# Mutations in a minibinder against an actinomycete crystallin-domain protein

The target is a Streptomyces killer toxin-like beta/gamma crystallin domain-containing protein from Actinomycetes, possibly one domain of it. The site spans a surface of strands, the adjoining loops and a nearby helix.

Target sequence: MATMFTLAAITAATLVTTASPAAATASGCTAARDIGLVCGEVIGSGLHISTATVTRTRPGWPVSGNVCDYQGLITVYNSSGSQIYQQRSPKHSGCTFYIGWFDFNVNRYFPNNSKISLSFYEYGVHQGTVSFKITT

Starting binder, 67 residues: MSRKEKFLNAKKRLRERLLEKIGSTEIVELMQAALGWRIVRASRRGEEFFDAAFRLIAEVEAELEAQ

Predicted starting complex, target first:
Amino acid sequence: MATMFTLAAITAATLVTTASPAAATASGCTAARDIGLVCGEVIGSGLHISTATVTRTRPGWPVSGNVCDYQGLITVYNSSGSQIYQQRSPKHSGCTFYIGWFDFNVNRYFPNNSKISLSFYEYGVHQGTVSFKITT
Amino acid sequence: MSRKEKFLNAKKRLRERLLEKIGSTEIVELMQAALGWRIVRASRRGEEFFDAAFRLIAEVEAELEAQ
């Protein structure tokens, strides 16, 4: 299993990251509270954030599990740790197979060194949070 | 057969193949979770969901065959 994909896939699947990339565009994953991942992707340029996505993938036996009664949350804190922006997704009633996600339209500038956090909930229970630093 | 049913079958087949090669249910489940995220990222970039799903599954299968 020393192939490029297999090693990369195992590494990516087992890593808990709080990636802090230099550009406004960033992505990363963390282990979910239950099995699977919570992943985030932020699309932007400089201090401007265009969109952000929070994704939950729930594998399972024999095919996959369900993601149920889920909601996403985006929160942005300034460099002093004060909350300056928040948006909740609509709550998704019922279940989706394998994957639940939400795309946030952000379309705004944030102060330098702000932190953007993307969180995912199922049945009101926190599954995970991925965070990114917003810098020039 | 619907595109969803074809996807479920392809995903199940890939899981079985990964278990054979890797032997760890936990690692394979994490690889499957990462596959789901890759599908979402491709879909957000404009690729149709099932087109992305089948393409990415095929890529993993091809990499397994190359080993």

Helix 2 of the binder lies across the target's strands, helix 1 meets the loops carrying target W61 and Y98, and helix 3 touches target I99. All structures and binding outcomes here come from computation, not measurement. Each variant mutates the parent, meaning the best binder so far, and is compared with it.

## 1. I22F + E29T + W37S

Binder I22 grazes target M1, E29 contacts target I35, P59 and G60, and W37 lies against target S27, G28, C29, C39 and T55. The variant is predicted to bind far worse and has no reliable pose. Losing the broad tryptophan ring is a plausible cause, though the three mutations are not separated.

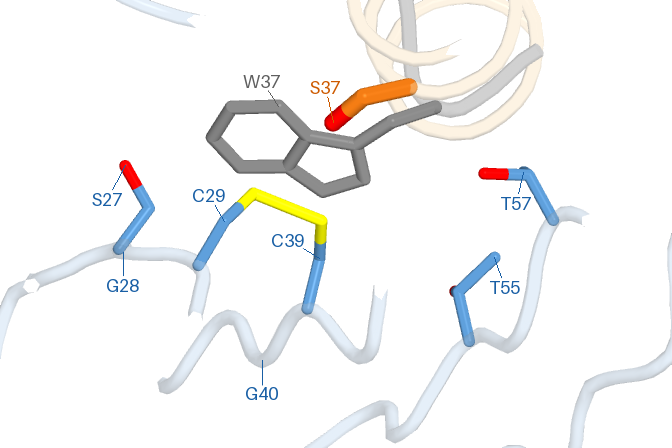
W37S laid onto the parent's pose near target C29, C39 and T55, with the old side chain gray, the new one orange and target residues blue. Only one of the repeated predictions is pictured each time, with dashes for its possible hydrogen bonds; the text goes by what most predictions agree on, which may be fewer bonds.

## 2. G36L

G36, in helix 2, hydrogen-bonds through its backbone to target Y98. Leucine is predicted to impair binding. It touches target T57 and Y98, but the binder shifts, losing the hydrogen bonds from K11 to target V63 and S64 and from Q32 to target Y98. Glycine probably lets the helix approach more closely.

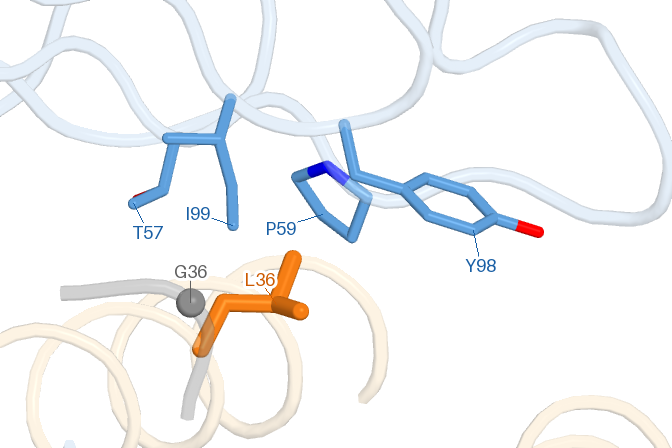
G36L beside target T57, P59, Y98 and I99.

## 3. A33N

A33, in helix 2, nestles against target G36, L37 and P59, and its backbone hydrogen-bonds to target T57. By the model, the variant is far less likely to bind. No dependable complex emerges, suggesting that a space suited to a methyl group cannot take a larger, polar amide.

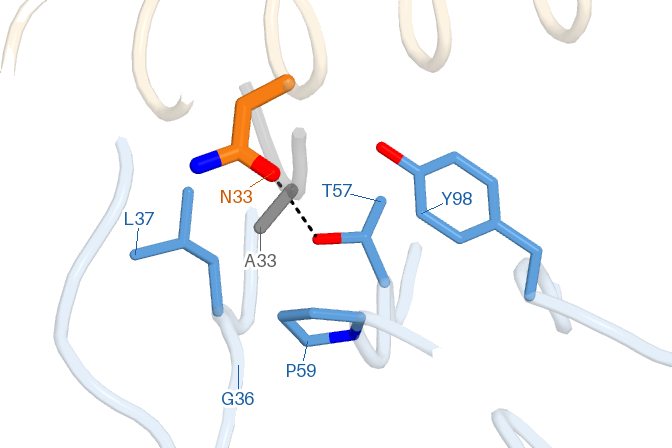
A33N among target G36, L37, T57 and P59.

## 4. I27L + W37V + R38M

Of these helix 2 residues, only W37 has steady contacts, on the strands around target C29 and C39. Predicted binding is much worse, and the binder's placement is uncertain. Valine covers less surface than tryptophan and suits helices poorly, although the other mutations may contribute.

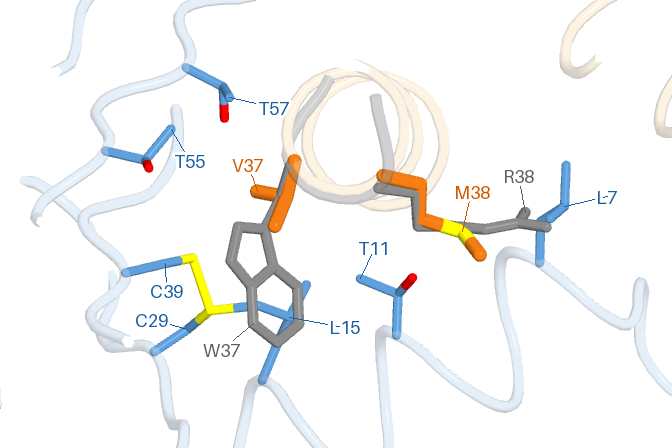
W37V and R38M with target L7, T11, C29, C39 and T55.

## 5. W37L

Here W37, spanning target S27, G28, C29, C39 and T55, changes alone. Leucine is predicted to impair binding severely, leaving no trustworthy pose. Hydrophobicity alone appears insufficient: this patch of small residues probably needs a wide, flat ring, which also fits variants 1 and 4.

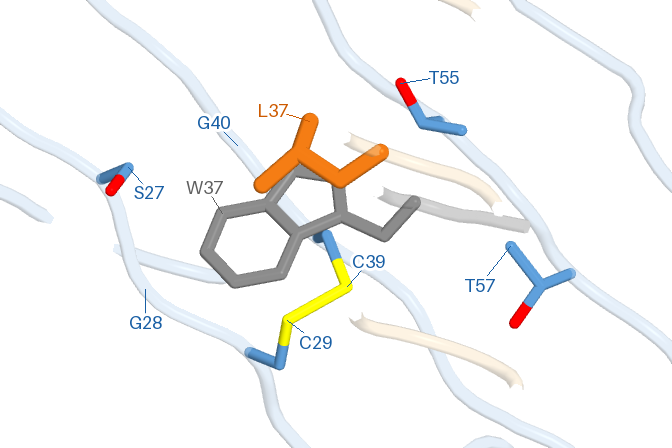
W37L over target S27, G28, C29, C39 and T55.

## 6. F7M + R38Y + R45Q

F7 in helix 1 rests on target Y98, R38 has no steady partner, and R45 forms a salt bridge with target E41. The combination is predicted to bind far worse. Removing an aromatic contact and a charge pair could both matter, but without a reliable structure the cause remains open.

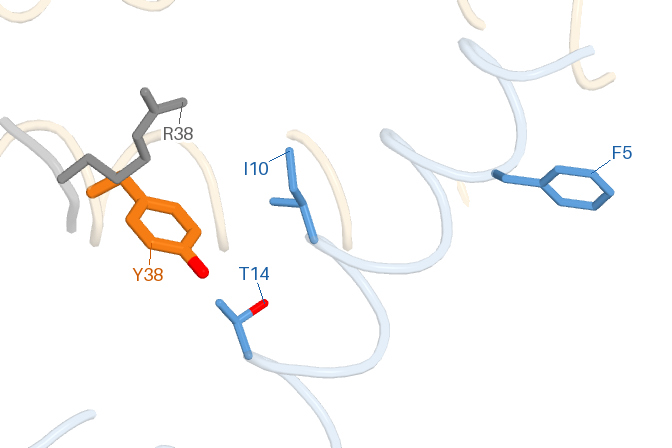
R38Y near target F5, I10 and T14.

## 7. I27Y + A33Q + Q67Y

I27 makes no lasting contact, A33 sits against target G36, L37 and P59, and the terminal Q67 brushes target T6. The model finds binding much less likely and settles on no clear pose. Crowding at binder position 33 would agree with variant 3, though it is not isolated here.

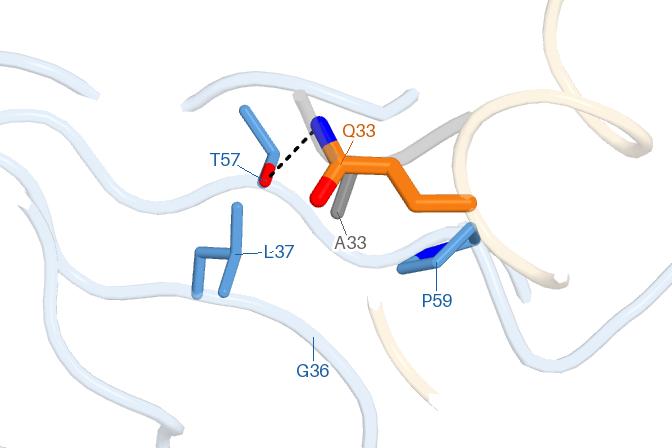
A33Q beside target G36, L37, T57 and P59.

## 8. F7L + R15H + L30R

In helix 1, F7 contacts target Y98 and R15 contacts target W61, while L30 in helix 2 lightly touches target G36 and L37. Together the mutations are predicted to impair binding greatly, with no dependable pose. Smaller side chains at the loops, or a charge beside the nonpolar target L37, could be responsible.

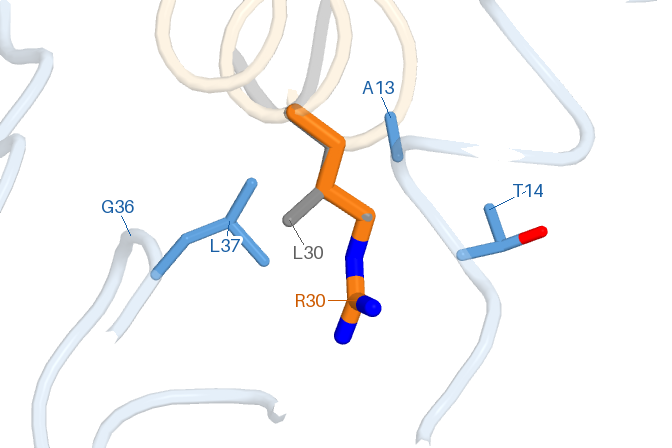
L30R laid onto the parent's pose near target A13, T14, G36 and L37.

## 9. A33S + L35Y + V40L

Along helix 2, A33 meets target G36, L37 and P59, L35 skims target Y98, and V40 lies on target T55, I99 and W101. This variant is predicted to bind much worse and cannot be placed with confidence. All three side chains grow, so any of them might disturb the close fit.

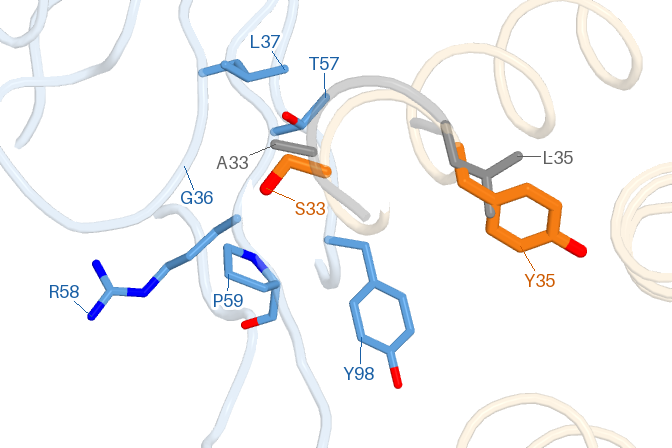
A33S and L35Y with target L37, T57, P59 and Y98.

## 10. E29N

E29, early in helix 2, touches target I35, P59 and G60 and hydrogen-bonds to the G60 backbone. Asparagine is predicted to improve binding greatly, and this variant becomes the parent.

N29 contacts only target P59. The binder shifts, and its K11 trades hydrogen bonds with target V63 and S64 for bonds to the backbone of target P59 and G60. A shorter, neutral side chain may let the binder settle against this loop without partly burying a charge.

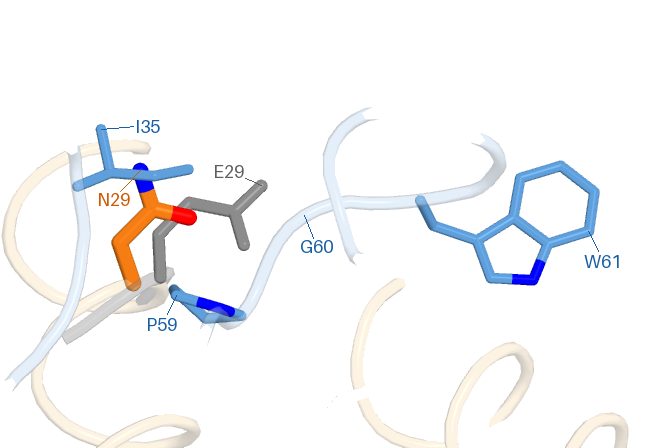
E29N beside target I35, P59, G60 and W61.

## 11. R44K

R44, late in helix 2, forms salt bridges with target E41 and D103 and leans on target T53 and W101. With lysine, the binder is predicted to bind worse. K44 keeps the bridge to target D103 and hydrogen-bonds to target T53, but loses the other two partners. Arginine's broader charged group seems better able to span both acids.

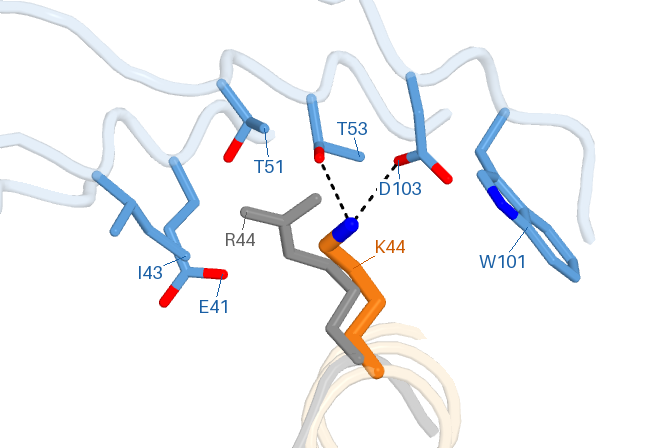
R44K among target E41, T53, W101 and D103.

## 12. V40F

V40 sits on the strand patch of target T55, I99 and W101. The model makes the variant more likely to bind, so V40F joins E29N in the parent. F40 keeps those contacts and adds target T53, while a shift brings binder K4 and F7 onto target F97. The gain probably reflects more buried surface.

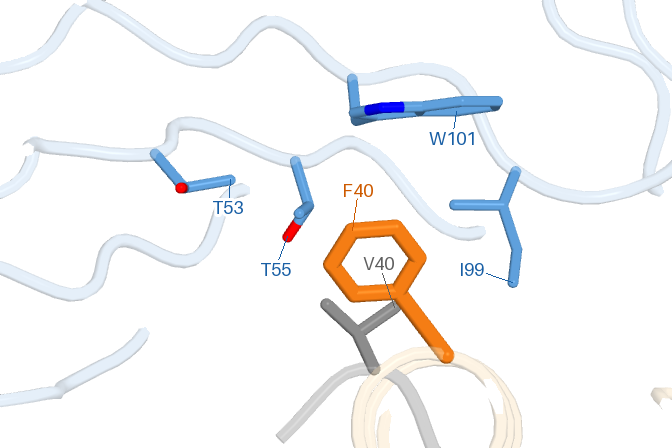
V40F against target T53, T55, I99 and W101.

## 13. E65D

E65, in helix 3, has no steady contact with the target. Predicted binding is essentially unchanged, and the parent is retained. D65 also lacks a partner, as expected for a conservative change away from the interface.

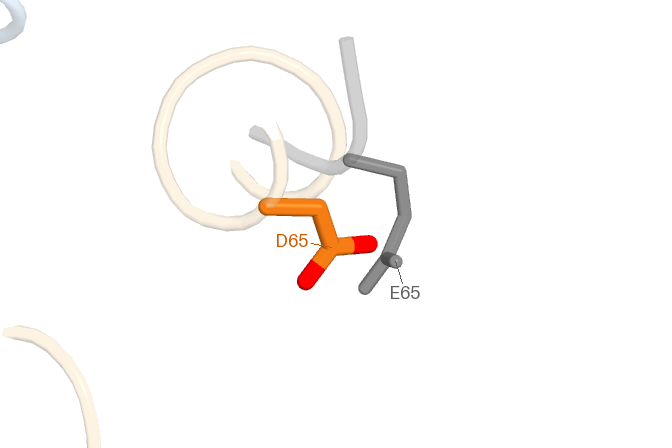
E65D, with no target residue close enough to draw.

## 14. K11L + F40V + E65D

K11 hydrogen-bonds to target Y98 and the backbone of target P59, F40 covers target T53, T55, I99 and W101, and E65 has no partner. The variant is predicted to bind better and becomes the parent, with all three mutations carried forward.

L11 lies against target W61 and Y98, and the restored V40 gives up target T53. Binder L8 gains target W61, and Q32 gains a hydrogen bond to the backbone of target G60. Given variants 12 and 13, a nonpolar leucine against two aromatic rings is the likeliest explanation, but K11L is not tested alone.

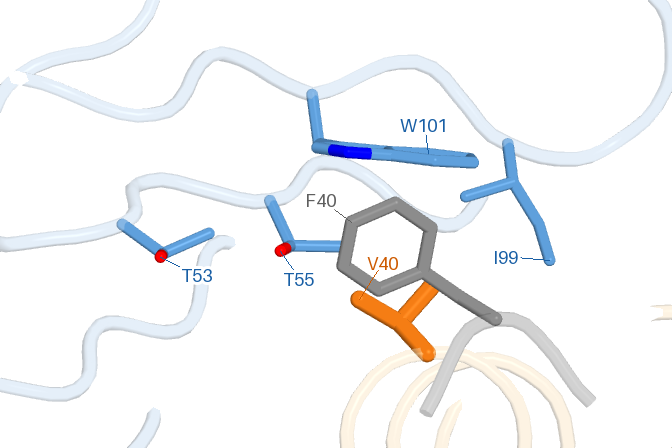
F40V beside target T53, T55, I99 and W101.

## 15. R38P

In this parent, R38 rests on target F5. Proline is predicted to impair binding severely, and no reliable pose results. Lacking a backbone amide hydrogen, it probably distorts helix 2 right beside W37, so the result says little about a need for arginine.

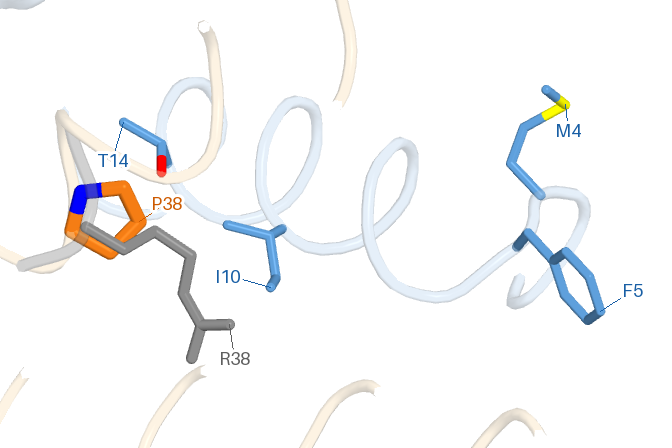
R38P near target M4, F5, I10 and T14.

## 16. M31L + Q32V + G36L

M31 touches target I10, Q32 contacts target P59, G60 and Y98, and the G36 backbone hydrogen-bonds to target Y98. By the model, binding is far less likely. In a shifted pose, L31 has no steady contact, V32 meets target P59 and W61 without hydrogen bonds, and L36 presses on target T57, Y98 and I99. Bulk at position 36 may displace the helix, as in variant 2, with the lost contacts adding to the cost.

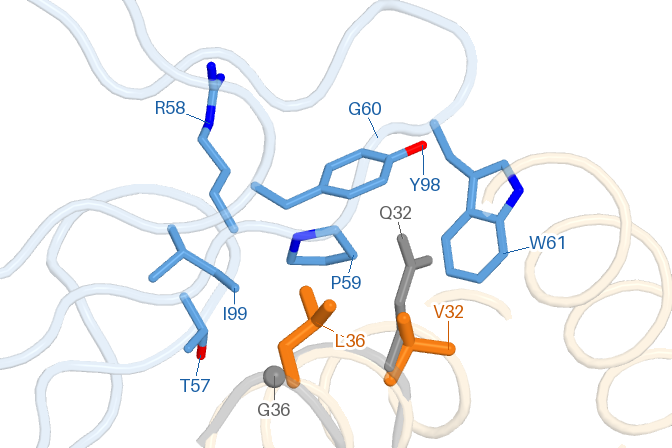
G36L and Q32V with target T57, P59, W61, Y98 and I99.

## 17. L8K

L8, in helix 1, lies against target W61 and F97. The variant is predicted to bind about as well as the parent, which stays. K8 retains only target F97, but binder K12 gains target V63 and Q32 hydrogen-bonds to target S64. These gains may offset the contacts lost at target W61.

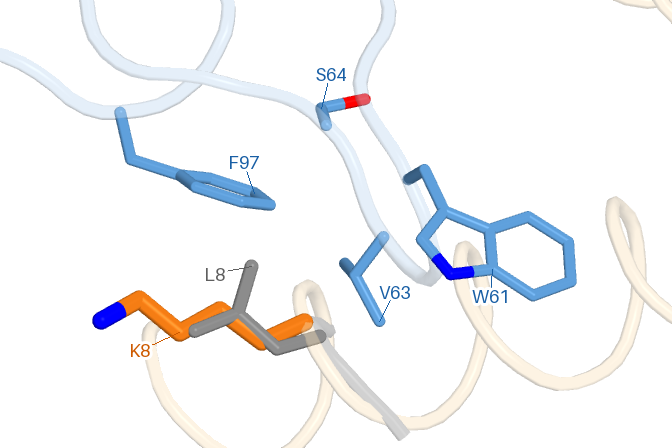
L8K near target W61, V63, S64 and F97.

## 18. Q32A

Q32 lies against target P59 and Y98 and hydrogen-bonds to both Y98 and the backbone of target G60. Alanine is predicted to impair binding. A32 keeps its backbone bond to target Y98 and touches target W61, but loses target P59 and G60. Glutamine's length and amide probably help secure this loop.

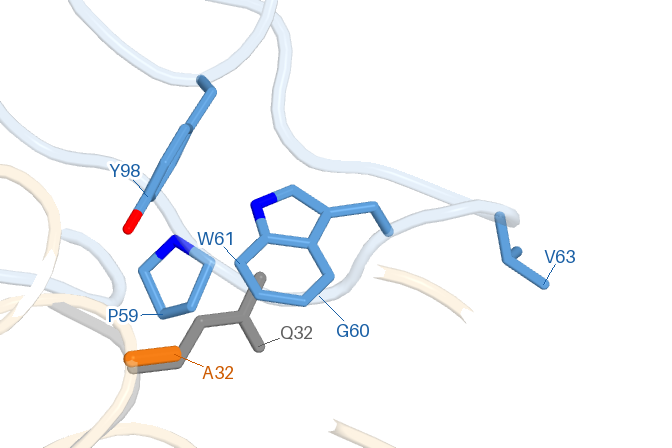
Q32A beside target P59, G60, W61 and Y98.

## Final design and target preferences

The best design is variant 14, which differs from the start by K11L + E29N + E65D. It is predicted to bind far better than the start, with a confidently modelled interface.

Final sequence: MSRKEKFLNALKRLRERLLEKIGSTEIVNLMQAALGWRIVRASRRGEEFFDAAFRLIAEVEAELDAQ

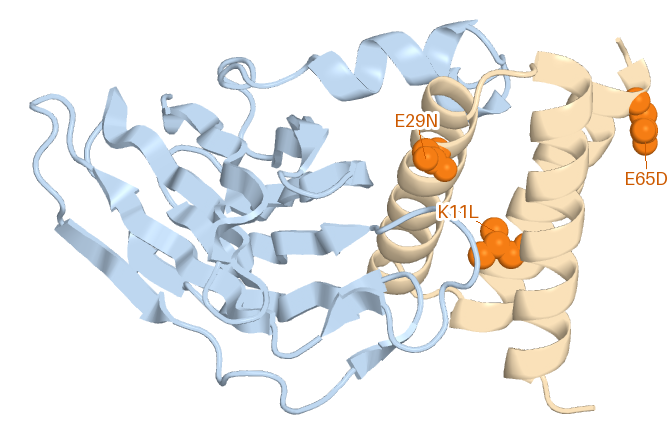
The final complex, with the target pale blue, the binder pale orange and side chains that differ from the start as orange spheres.

The predictions favor a binder whose helix 2 lies close against the strands, with small residues at A33 and G36 and a broad aromatic ring at W37. Binder position 40 suits valine or phenylalanine against target I99 and W101, with phenylalanine ahead in the one direct comparison. Arginine is preferred to lysine at position 44, which pairs with target D103, while R41 and R45 pair with target E41.

At the target's loops, the predictions favor a short, neutral N29, a hydrogen-bonding Q32 and, less certainly, a nonpolar L11. Binder position 8 tolerates lysine, and position 65 takes either acidic residue. The changes to avoid, by the model, are added bulk at 33 or 36, smaller side chains at 32 or 37, and proline within helix 2.